The target was PTS sugar transporter subunit IIA from Lachnospiraceae.

Target sequence: MLKDILAGRIQIADKAENWKKAIAMVIEPMQKDGVVEGRYLQAIYENVAVNGDYFIIMPEFAMPHTRPEYGALKNGLSLLKLREPVTFSSGQKVSYLIGIAATDSDAHVDTLAELVDVLMDEEVLEKLKNADSVEELQEVFA

Starting nanobody sequence, numbered sequentially: QVQLVESGGGLVQAGGSLRLSCAASGSTLSDYVVGWYRQAPGKQRELVAAIFKDGRTRYADSVKGRFTLSRDNAKNTVYLQMNSLKPEDTAVYYCNVMSPESYWGQGTQVTVSS

The two are predicted to dock like this:
Amino acid sequence: MLKDILAGRIQIADKAENWKKAIAMVIEPMQKDGVVEGRYLQAIYENVAVNGDYFIIMPEFAMPHTRPEYGALKNGLSLLKLREPVTFSSGQKVSYLIGIAATDSDAHVDTLAELVDVLMDEEVLEKLKNADSVEELQEVFA
Amino acid sequence: QVQLVESGGGLVQAGGSLRLSCAASGSTLSDYVVGWYRQAPGKQRELVAAIFKDGRTRYADSVKGRFTLSRDNAKNTVYLQMNSLKPEDTAVYYCNVMSPESYWGQGTQVTVSS
């Protein structure tokens, strides 16, 4: 379940200075918990430099990730809600970042599939929009 | 080395139908979640339909009952059948393979006239 993979790595902030900082903020809890190595964040930045905003796959959501061999030690998720959206280089506005780490490509695909399945549910989206505390956000994925 | 080519777009009157295709090389589409997205001028890209590895499909509320995803594994192609088209469906349509690299096609234009 997504709640178990999140493992309480849930944050709310008023804003992020820019999209690079937003990515750093959502990845940091996974680095602290030993889910990813320090190099994982830099690998995400390098992938953005080559492929643009490849992880903005739903309106208002960015799902920063890269290949498992670039420092994913465990399967994990991290959620950051921004009250004020951050704008990515593509011009897309993002209020939710979900950092993804997976130990192999199959685990990554399965995690992303579960996220897409859940986030296409309008009831879930409404709960996310209305949540104003970490506890409320945690309940959305219970 | 994954390449995705969308096709089947065009101009159609409201109430009409189109069938979009997303053909892949360098990757087996049935190993991934494949999504169809659209982006209208001045709007953000939105996910309208997804087909999962096991063949399950999900649709955005705005297209439910009108759009149908299917997959032909022999042709390594995903199809989006779009019926009862509305002017609001006017957009560039993209397919995306949801992998760690997240491959995108070049897009195909759909224009629905009133």

All structures and binding outcomes described here were predicted computationally, not measured.

R58K on the binder raised predicted binding relative to the starting design. In CDR2, arginine had formed a salt bridge with target D117, hydrogen-bonded to its backbone and rested against target M120. Lysine preserved these interactions and also packed against D117. The slimmer cation may have fitted more closely beside this acidic helix residue. The variant became the reference, the best design so far and the basis for further mutations.

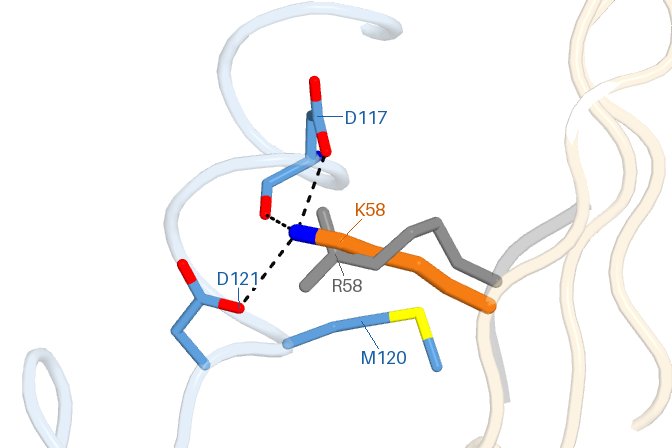
R58K beside target D117, M120 and D121, with the old side chain in gray, the new one in orange and target residues in blue. The close-ups each come from a single predicted structure, whose polar contacts are dashed; the text goes by what most predictions agree on, which may be fewer bonds.

The D31L/S99D/P100F variant was predicted to be better able to bind the target. Binder positions 31 (CDR1) and 99 (CDR3) only grazed the target before and after mutation. In CDR3, phenylalanine 100 retained proline's backbone hydrogen bond to target H65 and its contact with H108, while extending to target R67, P68 and S105. Binder K53 gained packing against target V109, and framework Q44 lost a hydrogen bond to the target K93 backbone. The broader aromatic contact was a plausible source of the gain, although the mutations were not separated. All three were carried forward.

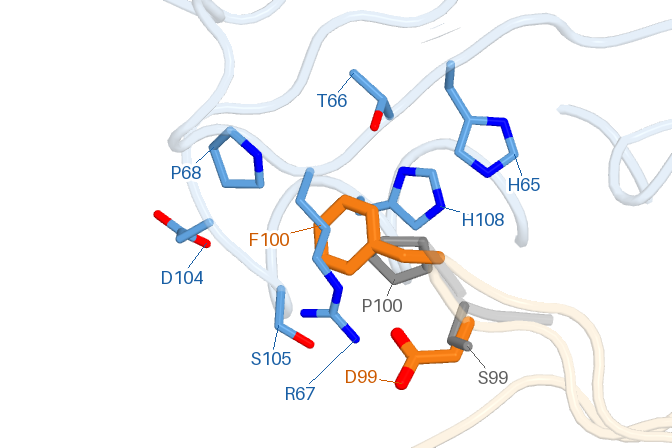
P100F and S99D near target H65, R67, P68, S105 and H108.

Incorporating K53P/K58R/F100P sharply reduced predicted affinity. In CDR2, proline 53 still touched target V109 but could not replace lysine's salt bridge with target D110, while arginine 58 made the same contacts as lysine. Proline 100 gave up the patch formed by target R67, P68, S105 and H108 and lay against Y54, H65 and T66, its backbone hydrogen bond moving from H65 to N51. Binder framework Y37 also lost its hydrogen bond to the target I57 backbone. Losing both a charge pair and an aromatic contact probably contributed, and the reference was retained.

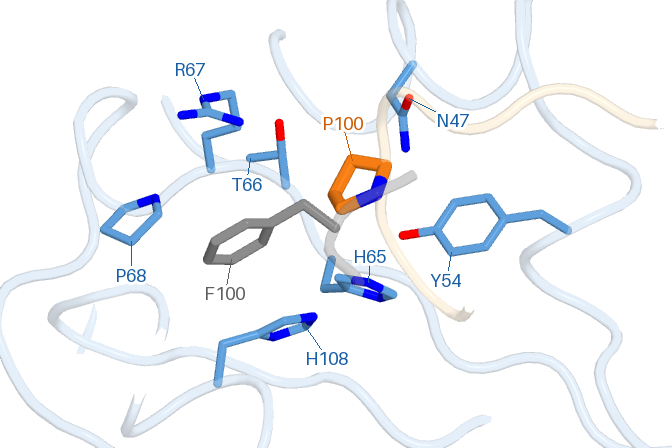
F100P with target Y54, H65, T66, R67, P68 and H108.

Modelling of A50H indicated severely impaired binding. This CDR2 alanine had only brushed target V116 and M120, whereas histidine packed against both. Binder D99 also gained hydrogen bonds to target S105 and H108, and binder F100 reached target D104. These added contacts did not explain the decline. A bulky, polar ring may have been poorly accommodated against the hydrophobic pair, and the mutation was discarded.

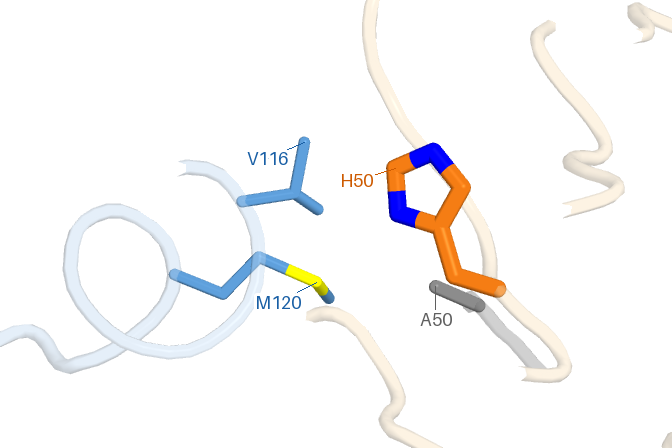
A50H facing target V116 and M120.

The A50V/F100Y/S102T variant bound about as well as the reference in the predictions. Valine 50 packed against target V116 and M120, but binder F52 lost contact with V116. Tyrosine 100 kept phenylalanine's contacts and added hydrogen bonds to the backbone of target D104 and S105. In CDR3, threonine 102 preserved serine's hydrogen bond to the target Y54 backbone. The new interactions brought no evident net benefit, and none of the mutations was kept.

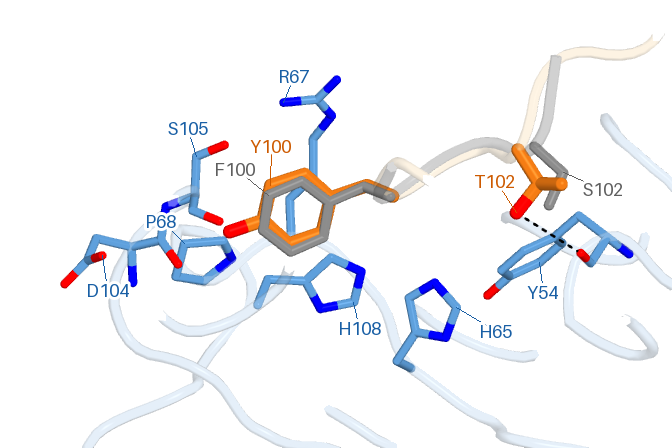
F100Y and S102T with target Y54, H65, R67, P68, D104, S105 and H108.

With F52W/K58H/F100Q, the modelled complex seemed much more loosely bound. In CDR2, tryptophan 52 kept phenylalanine's contacts with target A113 and D117 but not V116. Histidine 58 hydrogen-bonded to D117 without forming lysine's salt bridge, and glutamine 100 packed only against target H65. Elsewhere, binder R56 lost its own salt bridge to D117, binder Y32 left target V109, and binder Y37 lost its hydrogen bond to target I57. Both charge pairing and packing had deteriorated, so no single mutation could be blamed. The reference stood.

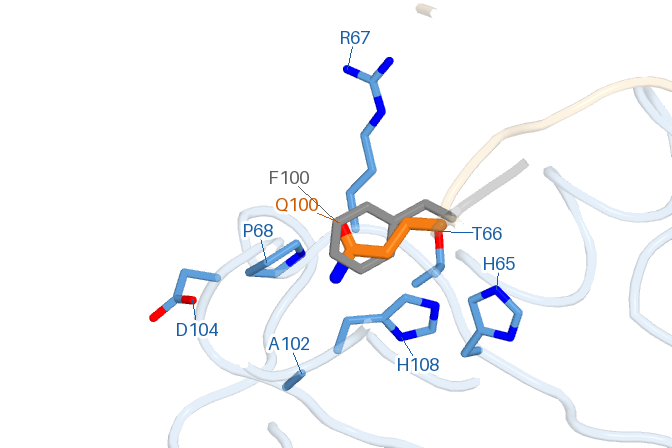
F100Q near target H65, R67, P68 and H108.

V33Y/F100Y on the binder lowered predicted binding. In CDR1, valine 33 had contacted target A113, and tyrosine extended to V116 as well. Tyrosine 100 again added hydrogen bonds to the target D104 and S105 backbone. Binder M98 and D99 gained contacts with target L112 and H108, respectively, but binder F52 lost target V116, K53 lost target V109, and Y37 lost its hydrogen bond to target I57. Because F100Y had already appeared in a neutral variant, crowding by the larger residue 33 was the likelier cause, though it was not tested alone. Neither mutation was adopted.

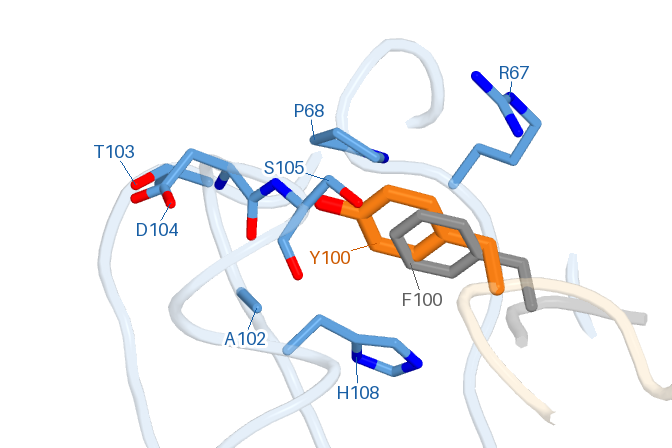
F100Y beside target R67, P68, D104, S105 and H108.

The A50V variant was predicted to be about as able to bind as the reference. As in the earlier combination, valine packed against target V116 and M120 while binder F52 lost its hold on V116. This small hydrophobic side chain apparently traded one contact for another, and alanine was retained.

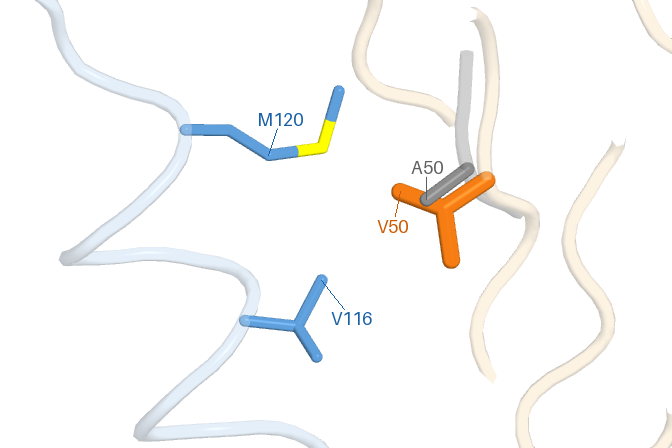
A50V facing target V116 and M120.

Incorporating F52I/K53R/F100P greatly reduced predicted affinity. Isoleucine 52 touched only target A113, where phenylalanine had also covered V116 and D117. Arginine 53 kept the salt bridge to target D110 and added another to D106. Proline 100 contacted only target R67 and lacked the backbone hydrogen bond to H65. Binder K58 also lost its hydrogen bond to the target D117 backbone, and framework D61 no longer packed against target E122. The extra charge pairing apparently could not offset the removal of both aromatic rings, and the variant was set aside.

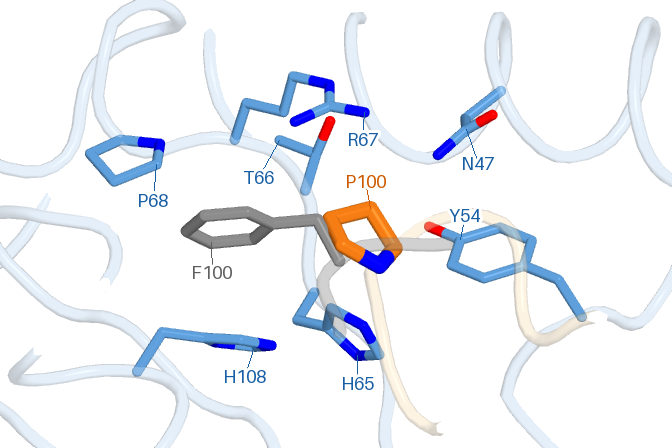
F100P with target H65, R67, P68 and H108.

Modelling of D99E/F100W indicated improved binding. Aspartate 99 had been only marginally in contact, whereas glutamate 99 formed a hydrogen bond to target H108 through its own backbone. Tryptophan 100 retained all of phenylalanine's interactions and additionally covered target T66 and D104. Neighbouring binder E101 gained a hydrogen bond to target N47 and packed against target N51 and Y54. The larger ring may have filled the site more completely and helped seat CDR3, although the two contributions were not resolved. Both mutations entered the reference.

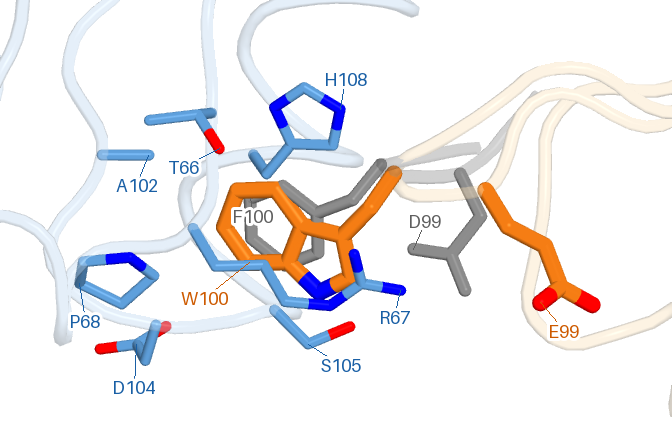
F100W and D99E with target T66, R67, P68, D104, S105 and H108.

The A50M variant bound less well in the predictions. Like valine, methionine packed against target V116 and M120 while binder F52 lost contact with V116, so contacts alone did not distinguish the two outcomes. Together with the histidine result, this suggested limited room at position 50, even for a hydrophobic side chain. Alanine remained in place.

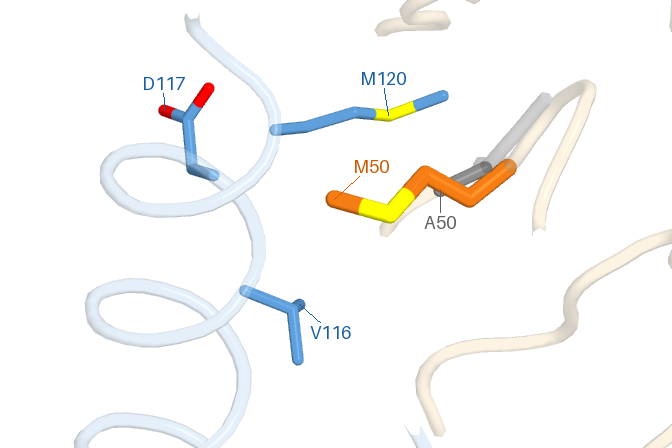
A50M near target V116, D117 and M120.

With L31F/F52Y, the modelled complex seemed about as tightly bound as the reference. Phenylalanine 31, like leucine, only skimmed target V109. Tyrosine 52 preserved the packing against target A113, V116 and D117 and added a hydrogen bond to D117. That bond may have done little more than replace interactions with water. Neither mutation was carried forward.

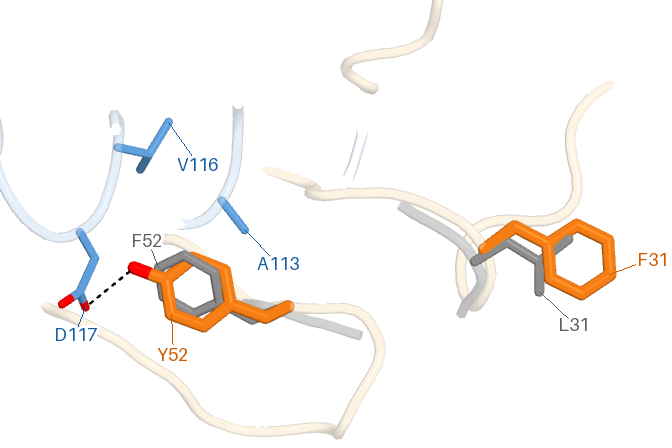
F52Y and L31F, shown with target A113, V116 and D117.

L31V/K58Y on the binder lowered predicted binding markedly. Valine 31 made no consistent target contact, although leucine had made little. Tyrosine 58 lost all of lysine's interactions with target D117 and M120 and lay against target P59 instead, and the binder shifted on the target. Binder E99 gained a hydrogen bond to target S105, but binder V33, Y37 and F52 lost interactions with target A113, I57 and D117, respectively. Removal of the positive charge at position 58 was the more plausible cause, though it was not isolated. The reference was unchanged.

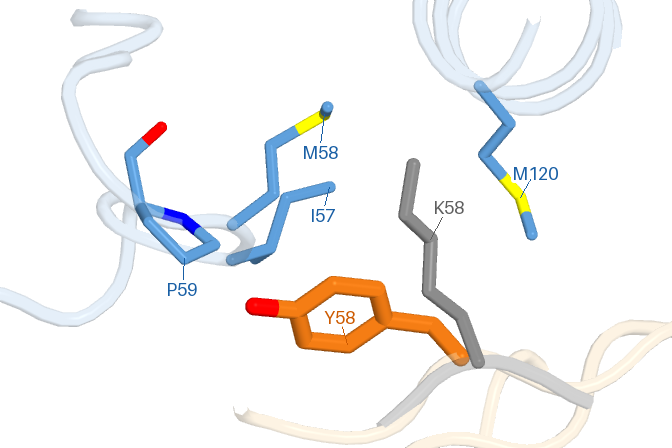
K58Y with target I57, P59 and M120, the old binder being superimposed on the new pose.

The S102T variant was predicted to bind about as well as the reference. Threonine kept the hydrogen bond to the target Y54 backbone and added packing against target I57. Either small hydroxyl-bearing residue therefore appeared adequate, and serine was kept.

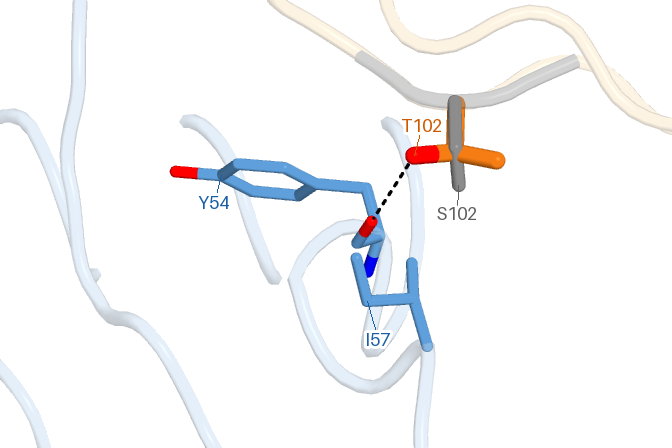
S102T beside target Y54 and I57.

Incorporating W100P caused a large drop in predicted affinity. Proline preserved the backbone hydrogen bond to target H65 and the contact with H108, but left target T66, R67, P68, D104 and S105 uncovered. Binder E99 lost its hydrogen bond to target H108, and binder E101 no longer packed against target N51 and Y54. This single mutation isolated the importance of residue 100, whose ring appeared both to supply packing and to support its CDR3 neighbours. Tryptophan was retained.

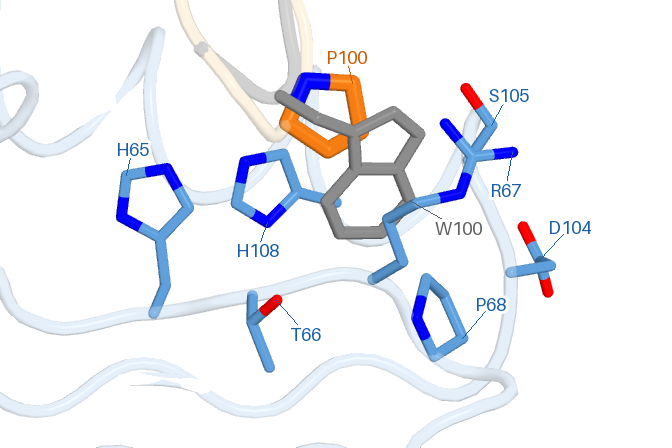
W100P with target H65, T66, R67, P68, D104, S105 and H108.

The best design overall was the reference established by D99E/F100W. It differed from the start by D31L/R58K/S99E/P100W and was predicted to bind far better, with a confidently modelled interface.

Final sequence: QVQLVESGGGLVQAGGSLRLSCAASGSTLSLYVVGWYRQAPGKQRELVAAIFKDGRTKYADSVKGRFTLSRDNAKNTVYLQMNSLKPEDTAVYYCNVMEWESYWGQGTQVTVSS

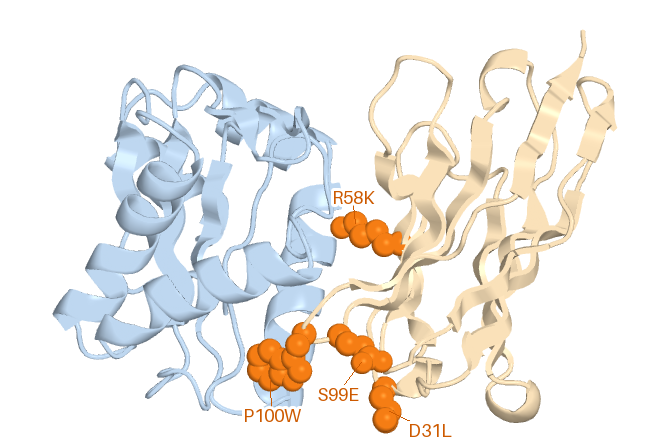
The whole final complex, with the target in pale blue, the binder in pale orange and side chains differing from the start as orange spheres.

Overall, the predictions favored a large aromatic residue at binder position 100, against target T66, R67, P68, D104, S105 and H108, with tryptophan in the best design. Around it, binder E99 bonded to target H108, E101 paired with target R67, and serine or threonine at 102 bonded to the target Y54 backbone. The acidic target helix was matched by CDR2 cations, with binder K53 facing D110, and R56 and K58 facing D117. Lysine was preferred to arginine at 58. Phenylalanine or tyrosine at binder 52 covered target A113, V116 and D117, while binder Y32, V33, Y37 and L47 met target V109, A113, I57 and M120, respectively. Binder position 31 contributed little contact, and position 50 was best kept as small as alanine or valine. The predictions disfavored histidine or methionine at 50 and proline at 100. They also disfavored combinations that enlarged residue 33, removed the charge at 53 or 58, or placed glutamine at 100, even where new contacts formed.